The target was a zinc ribbon domain-containing protein from Burkholderiales, possibly a single domain of it. Its binding site comprised strands and adjoining loops, with hydrophobic side chains flanked by charged ones.

Target sequence: MNHSAEPDDMPGLSVFEKSCAYCGARFRVLASHLPRQDVPEAYACPECGKHYELESAVEPEVRLLKPRSDGKQDRYQETMF

Starting 72-residue minibinder: PSQEDIEELIRLFRRLQRQYERIKREIDEQGSPEEAEEIIRELRTLMIRVLIRAYERIRRRQAEEEEEEEQQ

Backbone model:
Amino acid sequence: MNHSAEPDDMPGLSVFEKSCAYCGARFRVLASHLPRQDVPEAYACPECGKHYELESAVEPEVRLLKPRSDGKQDRYQETMF
Amino acid sequence: PSQEDIEELIRLFRRLQRQYERIKREIDEQGSPEEAEEIIRELRTLMIRVLIRAYERIRRRQAEEEEEEEQQ
Repeated sequence: MNHSAEPDDMPGLSVFEKSCAYCGARFRVLASHLPRQDVPEAYACPECGKHYELESAVEPEVRLLKPRSDGKQDRYQETMF
Repeated sequence: PSQEDIEELIRLFRRLQRQYERIKREIDEQGSPEEAEEIIRELRTLMIRVLIRAYERIRRRQAEEEEEEEQQ
């Protein structure tokens, strides 16, 4: 018997919000998906540049929603190369 | 490209269009028309980029298969 356990919206497109772990900025991510063809893609906080990854078909789009809340203006520096 | 490849791209386009329409409805309900228009424009562009990548993947696979056959 077919059941609704299958994803009803196995997405080709998704939109979500994220708060930057370094500076506290809030931004929106627009991501895409291809079955069996998604790869790790990087995106960055638009305020401080901290990188994040997600599985997606192409590079995600990022849009700032709220400015950083940490009171600084520095860029994030990766501690590892 | 094969007829199966074309049918796969058409199915992908239909899936992407359904997701776009769902997201568009959700954004329109939030009541910020300027933000909604910009996101919707970006989503359409993203759809096109995904379709192009899917097509490029198909072409690359076919080219790799042709090279393997020629080397034998």

All structures and binding outcomes described here were computed, and none was measured in an experiment.

Binder helix 1 initially lay against target Pro11, Gly12, Leu13, Val15 and Leu34. Helix 2 covered the hydrophobic surface around target Leu30 and Val58 and formed salt bridges with target Glu61 and Arg63. A script made each variant from the parent, the best design up to that point, and swaps were carried forward only when a variant replaced it.

The L46E variant was strongly disfavored by the calculation. In helix 2, Leu46 had rested on target Leu13, Leu30, Ala31, Ser32 and Val58, whereas the glutamate variant could not be reliably placed. Burying a carboxylate in this largely nonpolar patch was probably too costly.

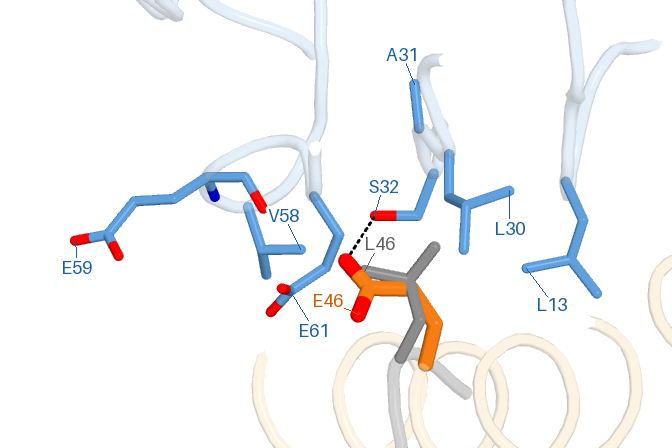
L46E beside target Leu13, Leu30 and Val58, with the old side chain gray, the new one orange and target residues blue. Only one of the repeated predictions is pictured each time, with dashes for its possible hydrogen bonds; the description keeps to bonds found in a majority of the models.

With R15M, the modelled interface improved, and the variant became the parent. Arg15 of helix 1 had only grazed target Met10, while methionine settled against target Pro11, whose nonpolar ring plausibly suited an uncharged neighbor. Binder Leu46 meanwhile lost contact with target Val58.

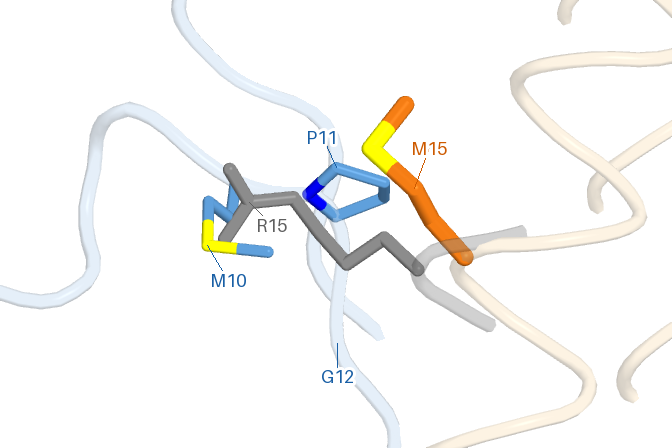
R15M with target Met10, Pro11 and Gly12.

I39Y/L43I was predicted to bind worse than the parent. On helix 2, Tyr39 retained the contact with target Arg28 and added a hydrogen bond to it, while position 43 shifted from target Val15 to Leu30. The bulky ring or the β-branched isoleucine may have fitted poorly, but their effects were not separated.

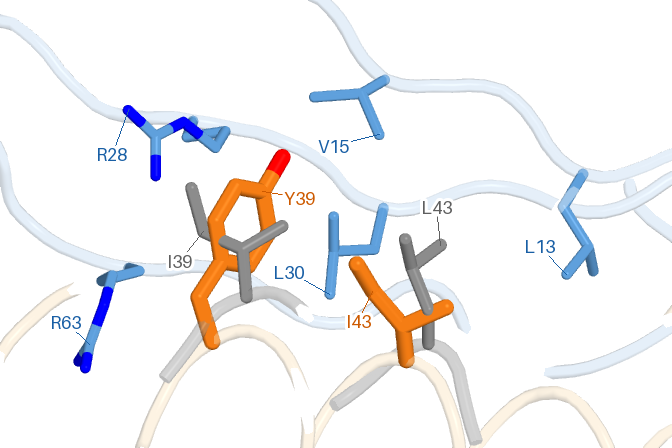
I39Y/L43I near target Val15, Arg28 and Leu30.

L12W/M15K underperformed in silico. In helix 1, Trp12 kept the leucine's contacts with target Pro11 and Leu34 and also reached Pro35. Binder Lys15 stayed on target Pro11 and added Met10. These wider contacts did not explain the decline, although restoring a charge beside the proline may have contributed.

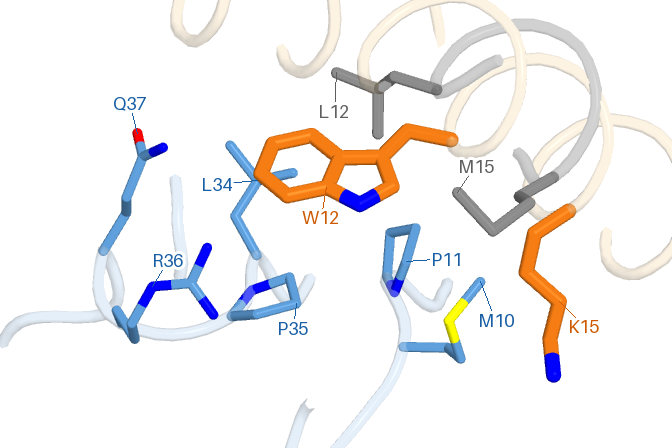
L12W/M15K with target Met10, Pro11, Leu34 and Pro35.

L16E/R49L was predicted to be very harmful, and no dependable binding arrangement emerged. Leu16 of helix 1 had covered target Pro11 and Leu13. Arg49 of helix 2 had lain on target Val58, hydrogen-bonded to the Glu59 backbone and paired with Glu61. Either a charge on the hydrophobic surface or the loss of these polar links could have been responsible.

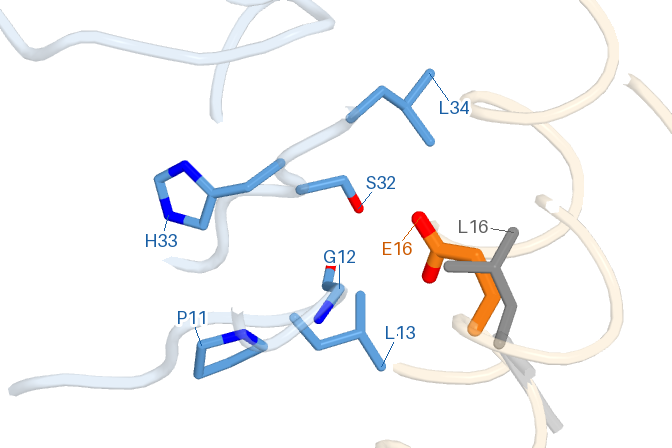
L16E beside target Pro11, Gly12 and Leu13.

The calculation favored G31L/A54K, and both swaps entered the parent. On helix 2, Lys54 donated a hydrogen bond to target Gln37, where alanine had made no lasting contact. Binder loop position 31 had no consistent target partner before or after. The new bond offered the simplest explanation, though neither swap was tested alone.

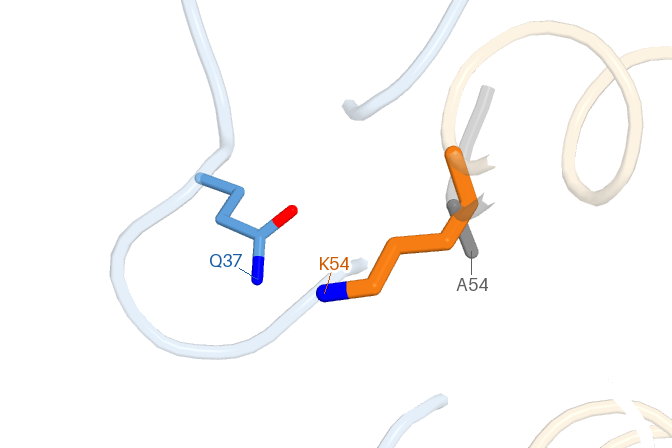
A54K and target Gln37.

I23L was predicted to be harmless but no better, so the parent was retained. Both isomers at this helix 1 position leaned on target Leu13, suggesting that the contact was insensitive to their branching.

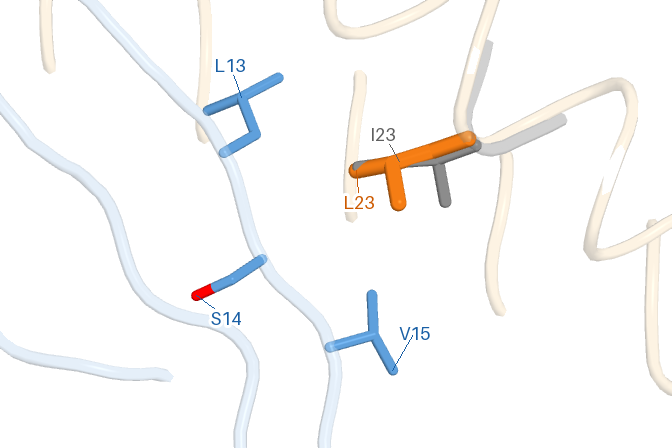
I23L near target Leu13, Ser14 and Val15.

With E38Q/L46F/K54L, the modelled interface deteriorated sharply. On helix 2, Gln38 gave up the salt bridge to target Arg63, and binder Leu54 traded the hydrogen bond to target Gln37 for contact with Leu34. Binder Phe46 extended to target Val58 and Glu61, yet binder Leu12 left target Pro11 and Leu34, and binder Arg49 slipped off target Val58. The ring may have displaced the helices, compounding the polar losses.

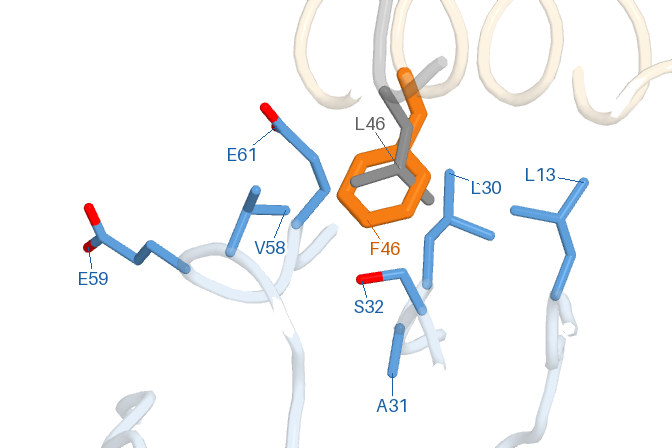
L46F among target Leu13, Leu30, Val58 and Glu61.

L12A/E38D/R49L was predicted to bind far worse. Binder Ala12 lost target Leu34 and scarcely reached Pro11, and the shorter binder Asp38 no longer paired with target Arg63. Binder Leu49 stayed on target Val58 but could not bond to Glu59 or Glu61. A new contact between binder Leu16 and target Gly12 apparently did little to offset these losses.

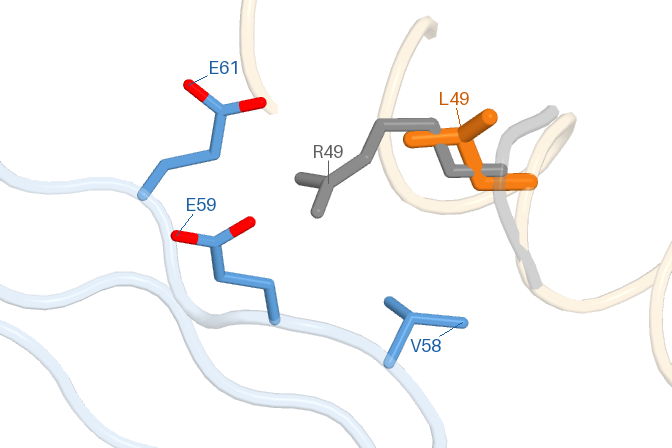
R49L with target Val58, Glu59 and Glu61.

I23L/E42M/R57W outperformed the parent in silico and replaced it. On helix 2, Met42 exchanged salt bridges with target Arg28 and Arg63 for packing against Leu30 and Arg63. Binder Trp57 lay against target Gln37, which arginine had merely brushed, and binder Lys54 gained packing there too. Binder Leu23 remained on target Leu13. Because I23L alone had been neutral, the gain probably came from added nonpolar surface at position 42, 57 or both.

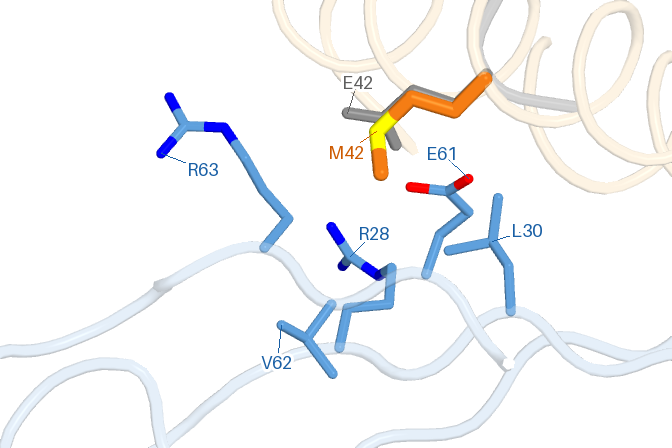
E42M near target Arg28, Leu30 and Arg63.

The calculation strongly disfavored M15E/L16Y/M42R. Binder Glu15 placed a charge against target Met10 and Pro11, while binder Tyr16 spread beyond target Leu13 to Pro11, Gly12 and Leu34 and hydrogen-bonded to the His33 backbone. Binder Arg42 kept target Leu30 and paired with Glu61, but approached the positive Arg63. Binder Leu43, Leu46 and Arg53 lost their respective links to target Leu30, Leu13 and Glu41, suggesting that crowding or repulsion had shifted the interface.

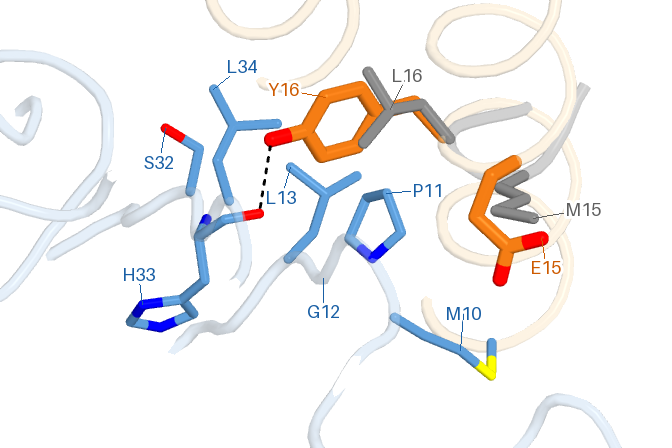
M15E/L16Y beside target Met10, Pro11, Leu13 and His33.

L16P/L43S underperformed by a wide margin in silico. Binder Pro16 lost target Leu13, and binder Ser43 only skimmed the surface where leucine had covered target Val15 and Leu30. Despite some new contacts elsewhere, binder Gln19 and Leu46 also left target Leu13. Proline probably distorted helix 1, while serine removed hydrophobic bulk from helix 2.

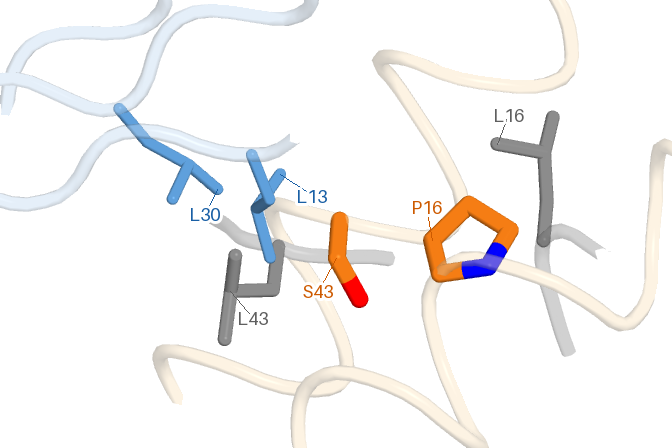
L16P/L43S with target Leu13 and Leu30, the old binder superimposed on the new pose.

For L16A/V50L, predicted binding was much worse, and the binder's placement was uncertain. In the parent, Leu16 had contacted target Leu13, and Val50 of helix 2 had nestled among target Leu34, Ala57 and Val58. Alanine may have left a gap, or leucine may have overfilled the valine's space.

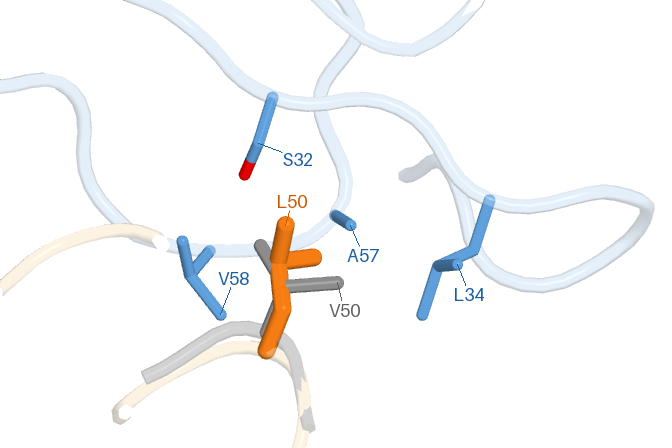
V50L among target Ser32, Leu34, Ala57 and Val58.

L31D was essentially neutral in the calculation and was not kept. The loop aspartate formed a salt bridge with target Arg28, which leucine had hardly reached, and binder Glu35 paired with target Arg28 and Arg63. Binder Val50, however, lost target Ala57. Peripheral ion pairs may have gained little over contact with water.

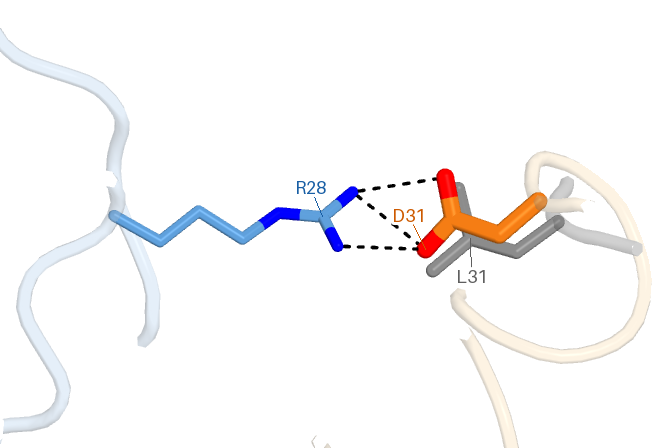
L31D and target Arg28.

Q19M/Y20H/L46F made the modelled interface deteriorate greatly. In helix 1, Met19 preserved the glutamine's contacts with target Gly12 and Leu13, while binder His20 lost the tyrosine's marginal one with target Leu13. Binder Phe46 added target Val58, Pro60 and Glu61, but binder Arg49, Val50 and Arg53 lost target Val58, Ala57 and Glu41, respectively. This again suggested an oversized ring, although L46F was never tested alone.

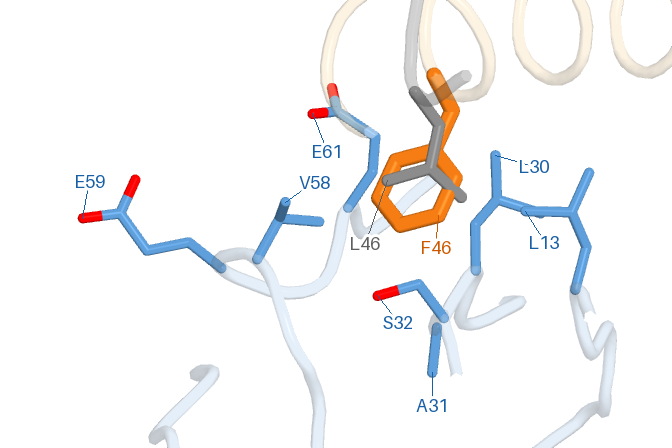
L46F with target Leu13, Leu30, Ser32 and Val58.

L16I/M42E/L46M was predicted to be harmful. Binder Ile16 still met target Leu13, and binder Glu42 stayed on target Leu30 while regaining a salt bridge with Arg63. Binder Met46 stretched to target Val58, Pro60 and Glu61, whereas binder Gln19 and Val50 lost target Leu13 and Ala57, respectively. The charge at position 42 or the longer side chain at 46 may have impaired the fit.

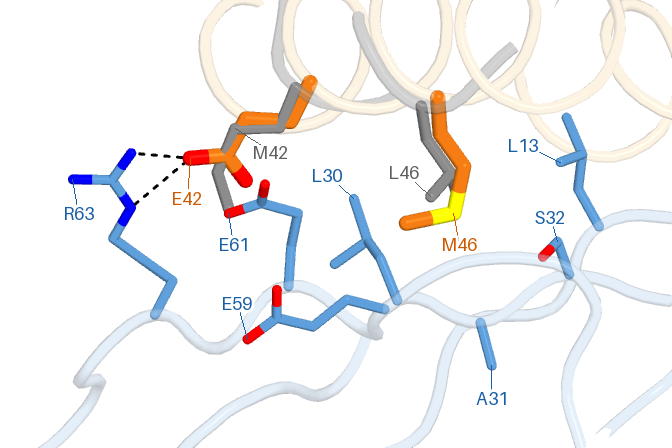
M42E/L46M near target Leu13, Leu30, Glu61 and Arg63.

The best design overall carried R15M/I23L/G31L/E42M/A54K/R57W. It was predicted to bind far better than the starting design, and its interface was modelled with confidence.

Final sequence: PSQEDIEELIRLFRMLQRQYERLKREIDEQLSPEEAEEIIRMLRTLMIRVLIRKYEWIRRRQAEEEEEEEQQ

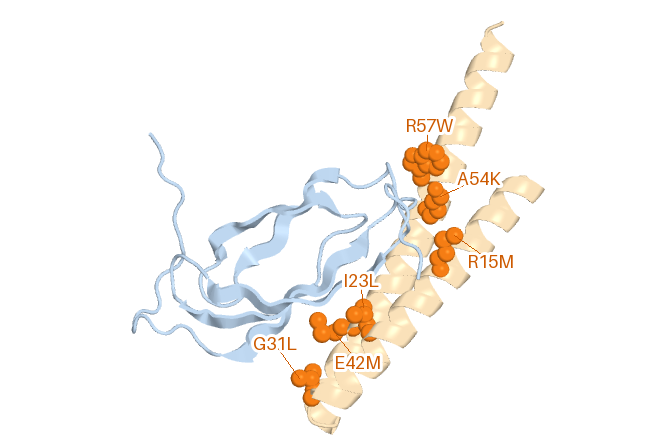
The whole final complex, with the target pale blue, the binder pale orange and side chains that differ from the start as orange spheres.

The predictions favored a closely fitted aliphatic center: binder Leu16 and either leucine or isoleucine at 23 on target Leu13, binder Leu43 and Leu46 around target Leu30, and binder Val50 among target Leu34, Ala57 and Val58. Beside this center they preferred methionine at binder position 15, against target Pro11. Binder Met42 on target Leu30 and Arg63, and binder Lys54 and Trp57 on target Gln37, were also favored, though only in combined swaps.

At the rim, the favored designs kept long charged side chains, with binder Glu38, Arg49 and Arg53 paired with target Arg63, Glu61 and Glu41, respectively, and both binder arginines bonded to the target backbone. Every variant that replaced binder Leu16, Glu38, Leu43, Leu46, Arg49 or Val50 was disfavored, although only L46E isolated one such swap. The calculations thus argued against charge, proline or large size changes in the center, and against shortening the charged side chains at binder positions 38 and 49. Additional contacts did not help when established packing was lost alongside them.